Redesigning a Small Binder for the FAP9 Strand Edge and Its Neighboring Helix

The target is FAP9 from the PX clade, a flagellar protein resembling the Ras superfamily GTPases; the sequence shown may be only one of its domains.

Target sequence: MSSNNRALKIVVCGPVKGGKTSIANFIAGQTEQIGTGNRIYEPTVGVRILECEKQPGITGNKVPVEIWDVSGDQAFESCWPAIMKGVDGVMLVYNPEIPTHDIEVGIWFDQFVKRPKLDNRQCQVIAHRASPTPAPRSRLPPKLASLSGNILHTNFASVSQVITGFEDFLREVHQASMTQLRK

The binder is a minibinder, a single chain of 70 residues.

Starting binder sequence: MRSREEREALAQEIYDDVVEALKRKGIPPDGVEIRADSDPYHFSLYFPISDDPRVNAITFRVVLERYERR

Backbone model:
Amino acid sequence: MSSNNRALKIVVCGPVKGGKTSIANFIAGQTEQIGTGNRIYEPTVGVRILECEKQPGITGNKVPVEIWDVSGDQAFESCWPAIMKGVDGVMLVYNPEIPTHDIEVGIWFDQFVKRPKLDNRQCQVIAHRASPTPAPRSRLPPKLASLSGNILHTNFASVSQVITGFEDFLREVHQASMTQLRK
Amino acid sequence: MRSREEREALAQEIYDDVVEALKRKGIPPDGVEIRADSDPYHFSLYFPISDDPRVNAITFRVVLERYERR
């Protein structure tokens, strides 16, 4: 494609075992379901770059997208500025059923959203549960309070909500990218 | 699909960006290596993490996967 069809760069990050790789695989079209539970993902020791085409919102043409599935291992934190180069949007994925994730996701928010000064519309939070059954309503971790309008509650059965949510998110990211270019 | 040459070029670009990020943090990039995996669509950057013999180098693996064509 020509340079006028630049791929949108979406970083997917969050604490280990939060389900971010399963979400990334599903969104990119690598799997038909969100983490089947039977597939054991080998730990990412860096980054996986999933190239795909996705529709921003309900209407419009598909655009090229790069999904950067980033290791949840904080040993790579010195590489995070390189990973964030040219980022258009961030998806923060955590599992609210894992008690340490409330604090850990705050660390990822600070490093991938606050420090780079991304707009809230450039960030999508995904609270992903391993269980298909409803759980008591969980509160957004206090550090993420500013993102209360940008959270999806998902589980292994939430296929349509994840697709629709990602398309809506991609619309916001795409519009923000075009606005920044005009400035 | 990207050619092998195009994937190797992307690997080099990511390596260069990592080295630059380390330098900006004042972290010496010594010992960072790029190695091709046996699969032509994967490559690894190896970072020494410690002189401790019980600790292996950290591998920053870059995996390039095809996007879905329709």

The site poses a mixed chemical problem. One part is a target strand, Val47 to Cys52, whose backbone can pair with a strand from a binder. Its side chains alternate between greasy ones, such as Val47, Ile49 and Leu50, and charged ones, Arg48 and Glu51. Beside it lies a largely nonpolar surface made by Phe76, Cys79, Pro81, Ala82 and Ile83, with Trp68 nearby. Glu66 and Glu77 add negative charge, and Lys62 adds positive charge. A binder must therefore cover greasy surface, answer charges and keep its own strand in register. Both the structures and the effects described below were computed, by predicting each complex and judging its binding interface; nothing was measured. In each step, substitutions were made in the parent, the best design so far.

Step 1. The first set was Ile14Val + Phe60Asp + Val62Gly + Tyr67Phe. Position 14 is in the binder's first helix; the other three are in its third strand. The starting binder had no settled predicted position on the target, so none of the old residues could be assigned a contact. Were the binder to take on these four substitutions, the predicted result would be a loss of binding. The new version had no settled position either, so contacts cannot explain the loss. The starting design remained the parent.

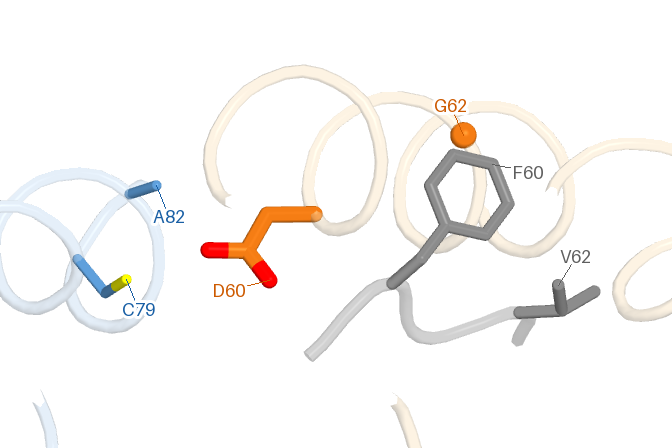
Close-up of Phe60Asp and Val62Gly, with the old binder laid onto the new pose, near target residues Cys79 and Ala82; the old side chains are gray, the new ones orange and the target's residues blue. These views use one predicted model apiece and draw its polar contacts as dashes; only those that persist from model to model count as bonds in the text.

Step 2. The next set was Gln12Arg + Phe60Leu + Arg61His + Val63Lys, one substitution in the first helix and three in the third strand. Again, the parent offered no reliable contacts to compare. When introduced into this binder, the set was predicted to improve binding to the target. The complex now had a clear pose. Leu60 lay against the target's Gly46, Phe76 and Cys79, and His61 against Thr44 and Val45. The backbone of His61 paired with Val47, and that of Lys63 with Val47 and Ile49. Arg12 made no lasting contact. A nonpolar leucine probably suits its surroundings, though the four effects cannot be separated. All four were carried forward.

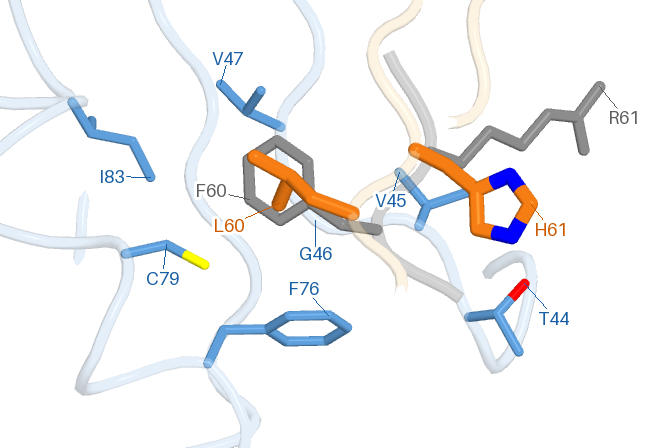
Close-up of Phe60Leu and Arg61His near target residues Thr44, Val45, Gly46, Val47, Phe76, Cys79 and Ile83.

Step 3. The set was Arg2Leu + Ala21Val + His61Tyr + Lys63Val. In the parent, Arg2, in the loop before the first helix, formed salt bridges with the target's Glu51 and Glu66. Ala21, in that helix, sat against Pro81, while His61 and Lys63 made the strand contacts just described. Placed in the running best, the set was predicted to shift binding unfavorably, and by a large margin. The clear pose disappeared, leaving no new contacts to read. One likely contributor is that leucine has no charge to offer the two glutamates. The parent was kept.

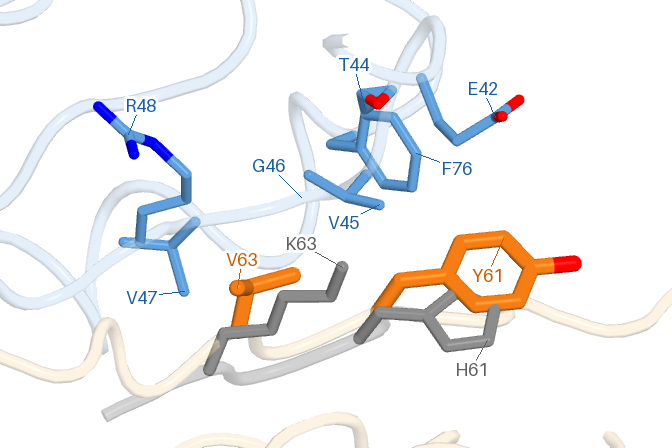
Close-up of His61Tyr and Lys63Val near target residues Glu42, Thr44, Val45, Gly46, Val47, Arg48 and Phe76.

Step 4. The set was Leu60Asn + Lys63Gln + Arg66Leu + Tyr67Arg, all in the third strand. Leu60 covered Gly46, Phe76 and Cys79; Lys63 paired through its backbone with Val47 and Ile49; Arg66 lay along Glu51. The side chain of Tyr67 hydrogen-bonded to the backbone of the target's Gly29 and rested on Gly29 and Gln30, while its backbone paired with Glu51. Were the binder to take on this set, the predicted result would be a large loss of binding. No dependable pose remained. Polar asparagine was probably a poor replacement for leucine beside Phe76, but the set does not isolate it. The parent was unchanged.

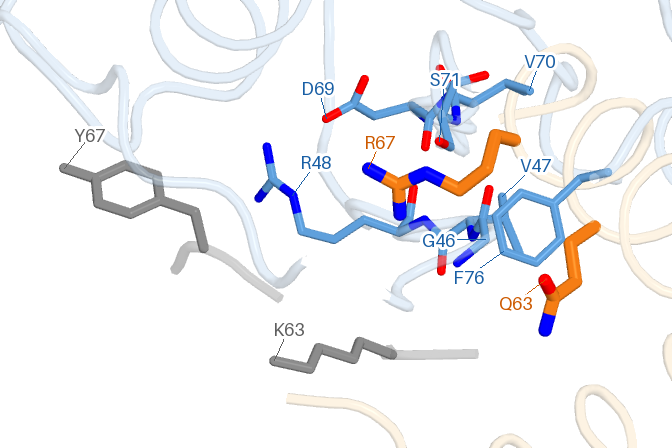
Close-up of Tyr67Arg and Lys63Gln, with the variant laid onto the earlier design's pose, near target residues Gly46, Val47, Arg48, Asp69, Val70, Ser71 and Phe76.

Step 5. Here a single substitution was tested, Thr59Arg, in the third strand. Thr59 had only a slight contact with the target's Phe76. When introduced into this binder, Thr59Arg was predicted to impair binding to the target. The model no longer placed the binder with confidence, so Arg59 had no contacts to examine. The effect belongs to this substitution alone, but so slight an old contact does not explain it. Thr59 stayed.

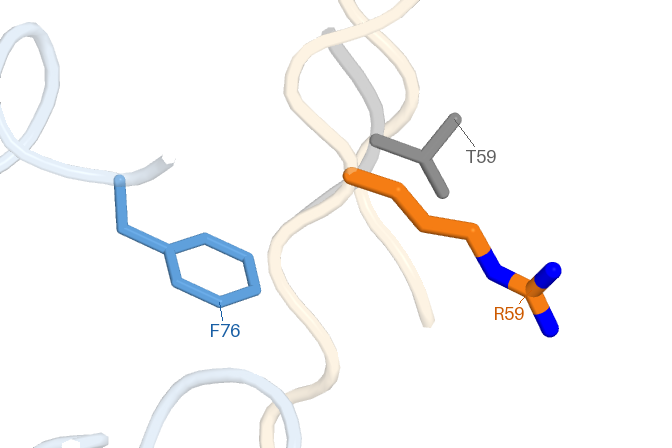
Close-up of Thr59Arg near target residue Phe76.

Step 6. The set was Ile14Leu + Lys23Ala + Lys25Arg, all in the first helix. Ile14 leaned on the target's Trp68, Lys23 had no lasting contact, and Lys25 only grazed Ser78. Placed in the running best, the set was predicted to shift binding unfavorably. Yet Leu14 reached both Trp68 and Ala82, and Arg25 hydrogen-bonded to Ser78 and lay against it. Elsewhere, Leu10 gained Trp68, Leu60 gained Val47 and Leu64 gained Ile49. These contacts do not explain the loss. The parent was kept.

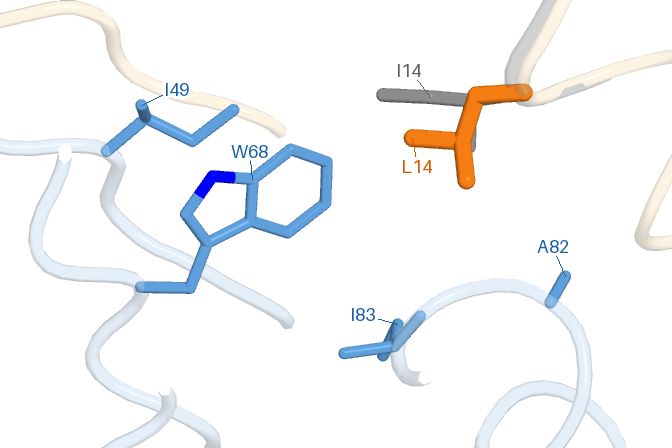
Close-up of Ile14Leu near target residues Ile49, Trp68, Ala82 and Ile83.

Step 7. The set was Met1Arg + Asp17Trp + Leu64Ile. The backbone of Met1 hydrogen-bonded to the target's Glu51. Asp17, in the first helix, rested on Ala82 and Lys85 and formed a salt bridge with Lys85; Leu64, in the third strand, only brushed Ile49. Were the binder to take on the set, the predicted result would be a loss of binding. Arg1 kept just a trace of contact with Glu51. Trp17 still covered Ala82 and Lys85, Ile64 met Ile49 and Glu51, and Leu10 gained Trp68. However, Lys63 now sat near the target's Arg39, a like charge. Uncharged tryptophan also could not keep the salt bridge, which may have contributed. The parent did not change.

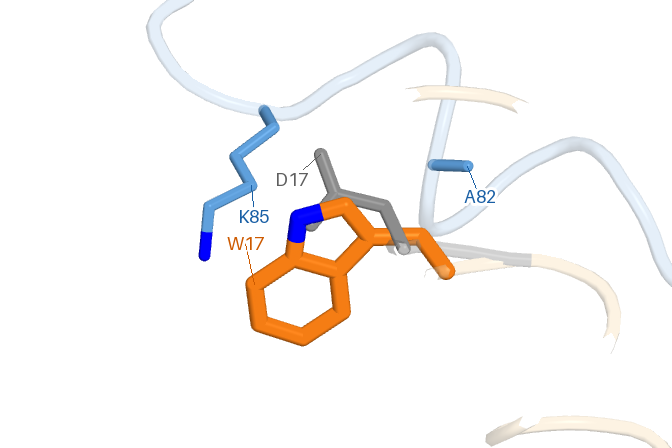
Close-up of Asp17Trp near target residues Ala82 and Lys85.

Step 8. The set was Glu65Ser + Arg66Ser + Arg69Phe, at the end of the third strand and the loop after it. Glu65 hydrogen-bonded to the target's Gln30, formed a salt bridge with Arg48, covered Arg48 and Leu50, and paired through its backbone with Ile49 and Glu51. Arg66 lay along Glu51, and Arg69 rested on Lys62 despite their like charges. When introduced into this binder, the set was predicted to impair binding to the target. Ser65 kept the Gln30 bond and the backbone pairing with Ile49 only; Ser66 and Phe69 held no lasting contacts. Leu64 gained Ile49. Losing the charge that answered Arg48 is a plausible cause. The parent was retained.

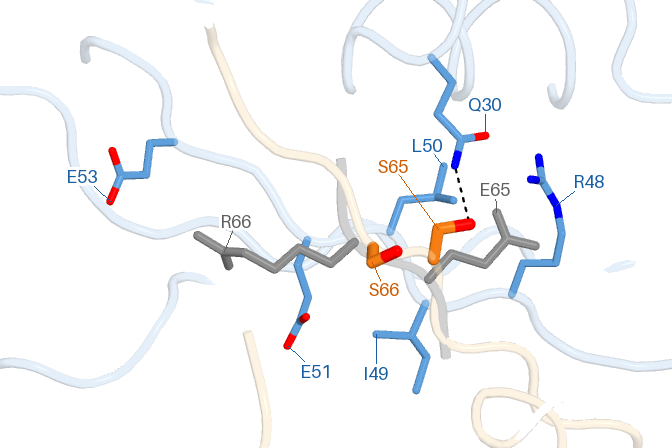
Close-up of Glu65Ser and Arg66Ser near target residues Gln30, Arg48, Ile49, Leu50, Glu51 and Glu53.

Step 9. The set was Asp17Gly + Lys63Tyr + Arg66His. Asp17 had its salt bridge with the target's Lys85 and its contact with Ala82. Lys63 contributed backbone pairing with Val47 and Ile49, and Arg66 lay along Glu51. Placed in the running best, the set was predicted to shift binding favorably, by a large margin. Gly17 only skimmed Ala82, but Tyr63 covered Val45 and Arg48 while keeping its backbone pairing, and His66 hydrogen-bonded to Glu51. Leu10 gained Trp68, and the backbone of Arg70 bonded to Lys62. The broad aromatic ring of Tyr63 may account for part of the gain, though no test isolated it. All three were carried forward, joining those from step 2.

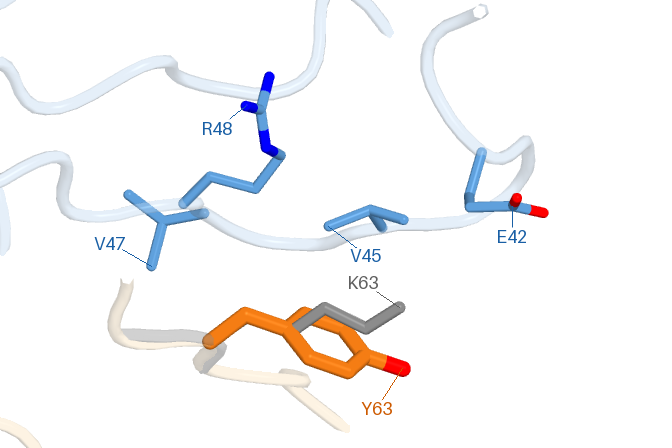
Close-up of Lys63Tyr near target residues Glu42, Val45, Val47 and Arg48.

Step 10. The set was Ile14Leu + Leu60Arg + Leu64Glu + Tyr67Leu. Ile14 leaned on the target's Trp68, Leu60 covered Gly46, Phe76 and Cys79, and Leu64 lightly touched Ile49 and Glu51. Tyr67 rested on Ala28, Gln30 and Leu50, hydrogen-bonded to Gln30 and paired through its backbone with Glu51. Were the binder to take on the set, the predicted result would be a large loss of binding. The pose became unreliable. Glu64 would bring a negative charge toward Glu51, a possible contributor among four changes. The parent stood.

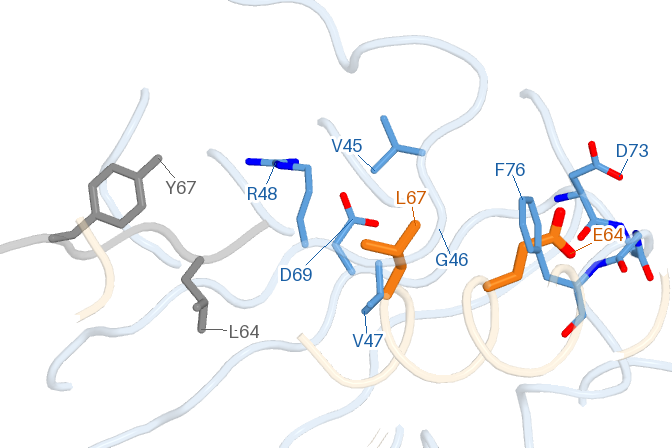
Close-up of Tyr67Leu and Leu64Glu, with the variant laid onto the earlier design's pose, near target residues Val45, Gly46, Val47, Arg48, Asp69, Asp73, Gln74, Ala75 and Phe76.

Step 11. The set was Val18Asn + Ala21Gly + His61Lys + Leu64Val. In the first helix, Val18 lay against the target's Cys79 and Ala82, and Ala21 against Pro81. In the third strand, His61 paired through its backbone with Val47, and Leu64 made light contact with Ile49 and Glu51. When introduced into this binder, the set was predicted to impair binding to the target severely. No clear pose survived. Asn18 would put a polar group where a nonpolar one had met Ala82, which may have hurt. The parent remained in place.

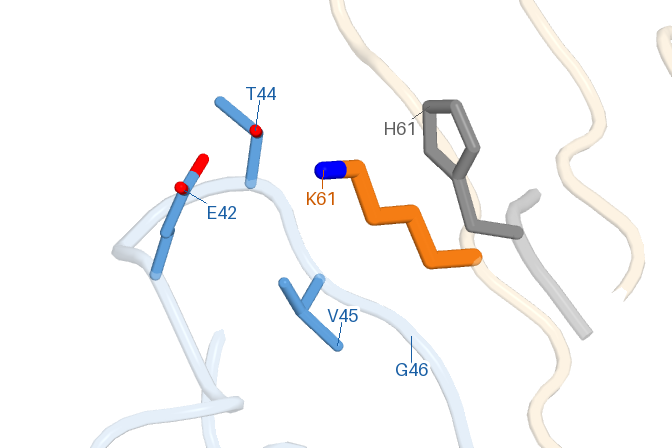
Close-up of His61Lys near target residues Glu42, Thr44, Val45 and Gly46.

Step 12. The set was Arg2Ser + His61Leu + Val62Ala. Arg2 held its salt bridges with the target's Glu51 and Glu66, His61 paired through its backbone with Val47, and Val62 lay against Val47. Placed in the running best, the set was predicted to shift binding unfavorably, by a large margin. Again the pose was lost. Uncharged serine could not replace the salt bridges of Arg2, a likely part of the cause. The parent was kept.

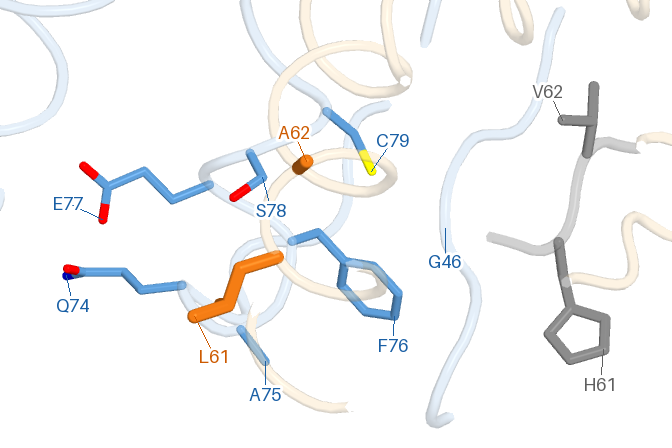
Close-up of His61Leu and Val62Ala, with the variant laid onto the earlier design's pose, near target residues Gly46, Gln74, Ala75, Phe76, Glu77, Ser78 and Cys79.

Step 13. The set was Ile14Leu + His61Tyr + His66Arg. Ile14 leaned on the target's Trp68, His61 paired through its backbone with Val47, and His66 hydrogen-bonded to Glu51. Were the binder to take on the set, the predicted result would be a loss of binding. Leu14 touched Trp68 and Ala82, and Tyr61 kept its pairing and met Val45. But Arg66 barely reached Glu51, and Arg70 lost its backbone bond to Lys62. Those weakened contacts may explain the loss, although opposite charges alone would have favored Arg66. The parent was unchanged.

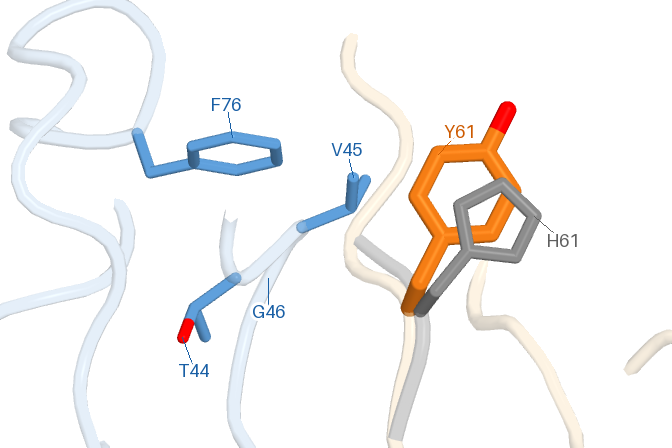
Close-up of His61Tyr near target residues Thr44, Val45, Gly46 and Phe76.

Step 14. Ile14Leu was now tested alone. Ile14 leaned on the target's Trp68. When introduced into this binder, Ile14Leu was predicted to improve binding to the target. Leu14 lay against Ala82 and Ile83 instead. Elsewhere, Lys25 gained a salt bridge with Glu77, Phe47 met Cys79 and Ile58 met Ala75. In exchange, Arg2 lost its bridge to Glu51, Ala21 its contact with Pro81 and Tyr63 its contact with Arg48. Leucine's nonpolar side chain probably suits Ala82 and Ile83. Leu14 was carried forward.

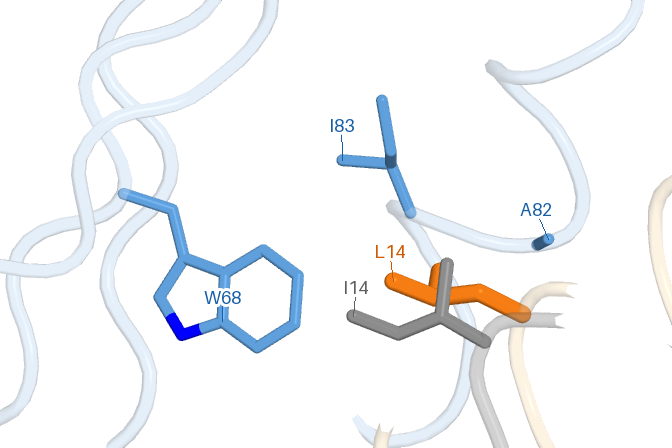
Close-up of Ile14Leu near target residues Trp68, Ala82 and Ile83.

Step 15. The set was Arg7His + Lys25Arg + His61Tyr. Arg7, in the first helix, had no lasting contact. Lys25 formed a salt bridge with the target's Glu77 and hydrogen-bonded to Ser78, while His61 lay against Val45 and paired through its backbone with Val47. Placed in the running best, the set was predicted to shift binding unfavorably, by a large margin. His7 still touched nothing steadily, and Tyr61 matched His61's contacts. Arg25 kept Ser78 but lost Glu77. Tyr63 regained Arg48 and Leu64 gained Glu51, but Phe47, Ile58 and Tyr67 lost Cys79, Ala75 and Ala28, respectively. The lost nonpolar contacts may matter, but they do not clearly explain so large a drop. The parent was kept.

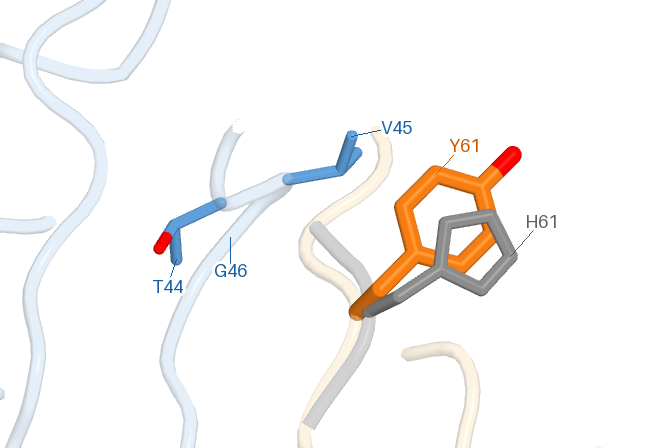
Close-up of His61Tyr near target residues Thr44, Val45 and Gly46.

The best design overall was therefore the one from step 14, predicted to bind far better than the starting binder and with a confidently modelled interface. Whether it really binds is unknown.

Final binder sequence: MRSREEREALARELYDGVVEALKRKGIPPDGVEIRADSDPYHFSLYFPISDDPRVNAITLHVYLEHYERR

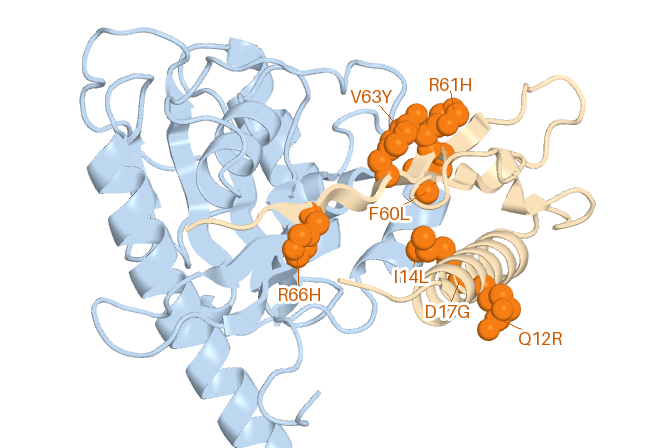
The whole final complex, with the target in pale blue, the binder in pale orange and the side chains that differ from the start shown as orange spheres.

What does this target want from a binder? The predictions favor a third strand that pairs with the target's Val47, Ile49 and Glu51 through the backbones of residues 61, 63, 65 and 67. On that strand, position 60 favors leucine against Gly46, Phe76 and Cys79; sets that put aspartate, asparagine or arginine there all fared worse. Position 63 favors tyrosine, and position 67 also favors tyrosine, which serves Ala28, Gln30 and Leu50 together. Glutamate at 65 answers Arg48, and histidine at 66 suits Glu51. Leucine at 64 and histidine at 61 are best left alone, since every set that changed them after step 2 lost ground, though neither was tested singly.

On the first helix, the predictions favor small or medium nonpolar side chains: leucine at 14, valine at 18 and alanine at 21, facing the surface around Cys79, Ala82 and Ile83. Only the leucine was confirmed by a test on its own, and it failed to rescue the sets that carried it in steps 6, 10 and 13. Lysine at 25 can answer Glu77, and arginine at 2 can answer Glu66.

The clearest thing to avoid is arginine at 59, which was predicted to harm binding by itself. The other cautions come from combined changes and are less certain: charged or polar groups at 60, the loss of positive charge at 2, and the loss of negative charge at 65.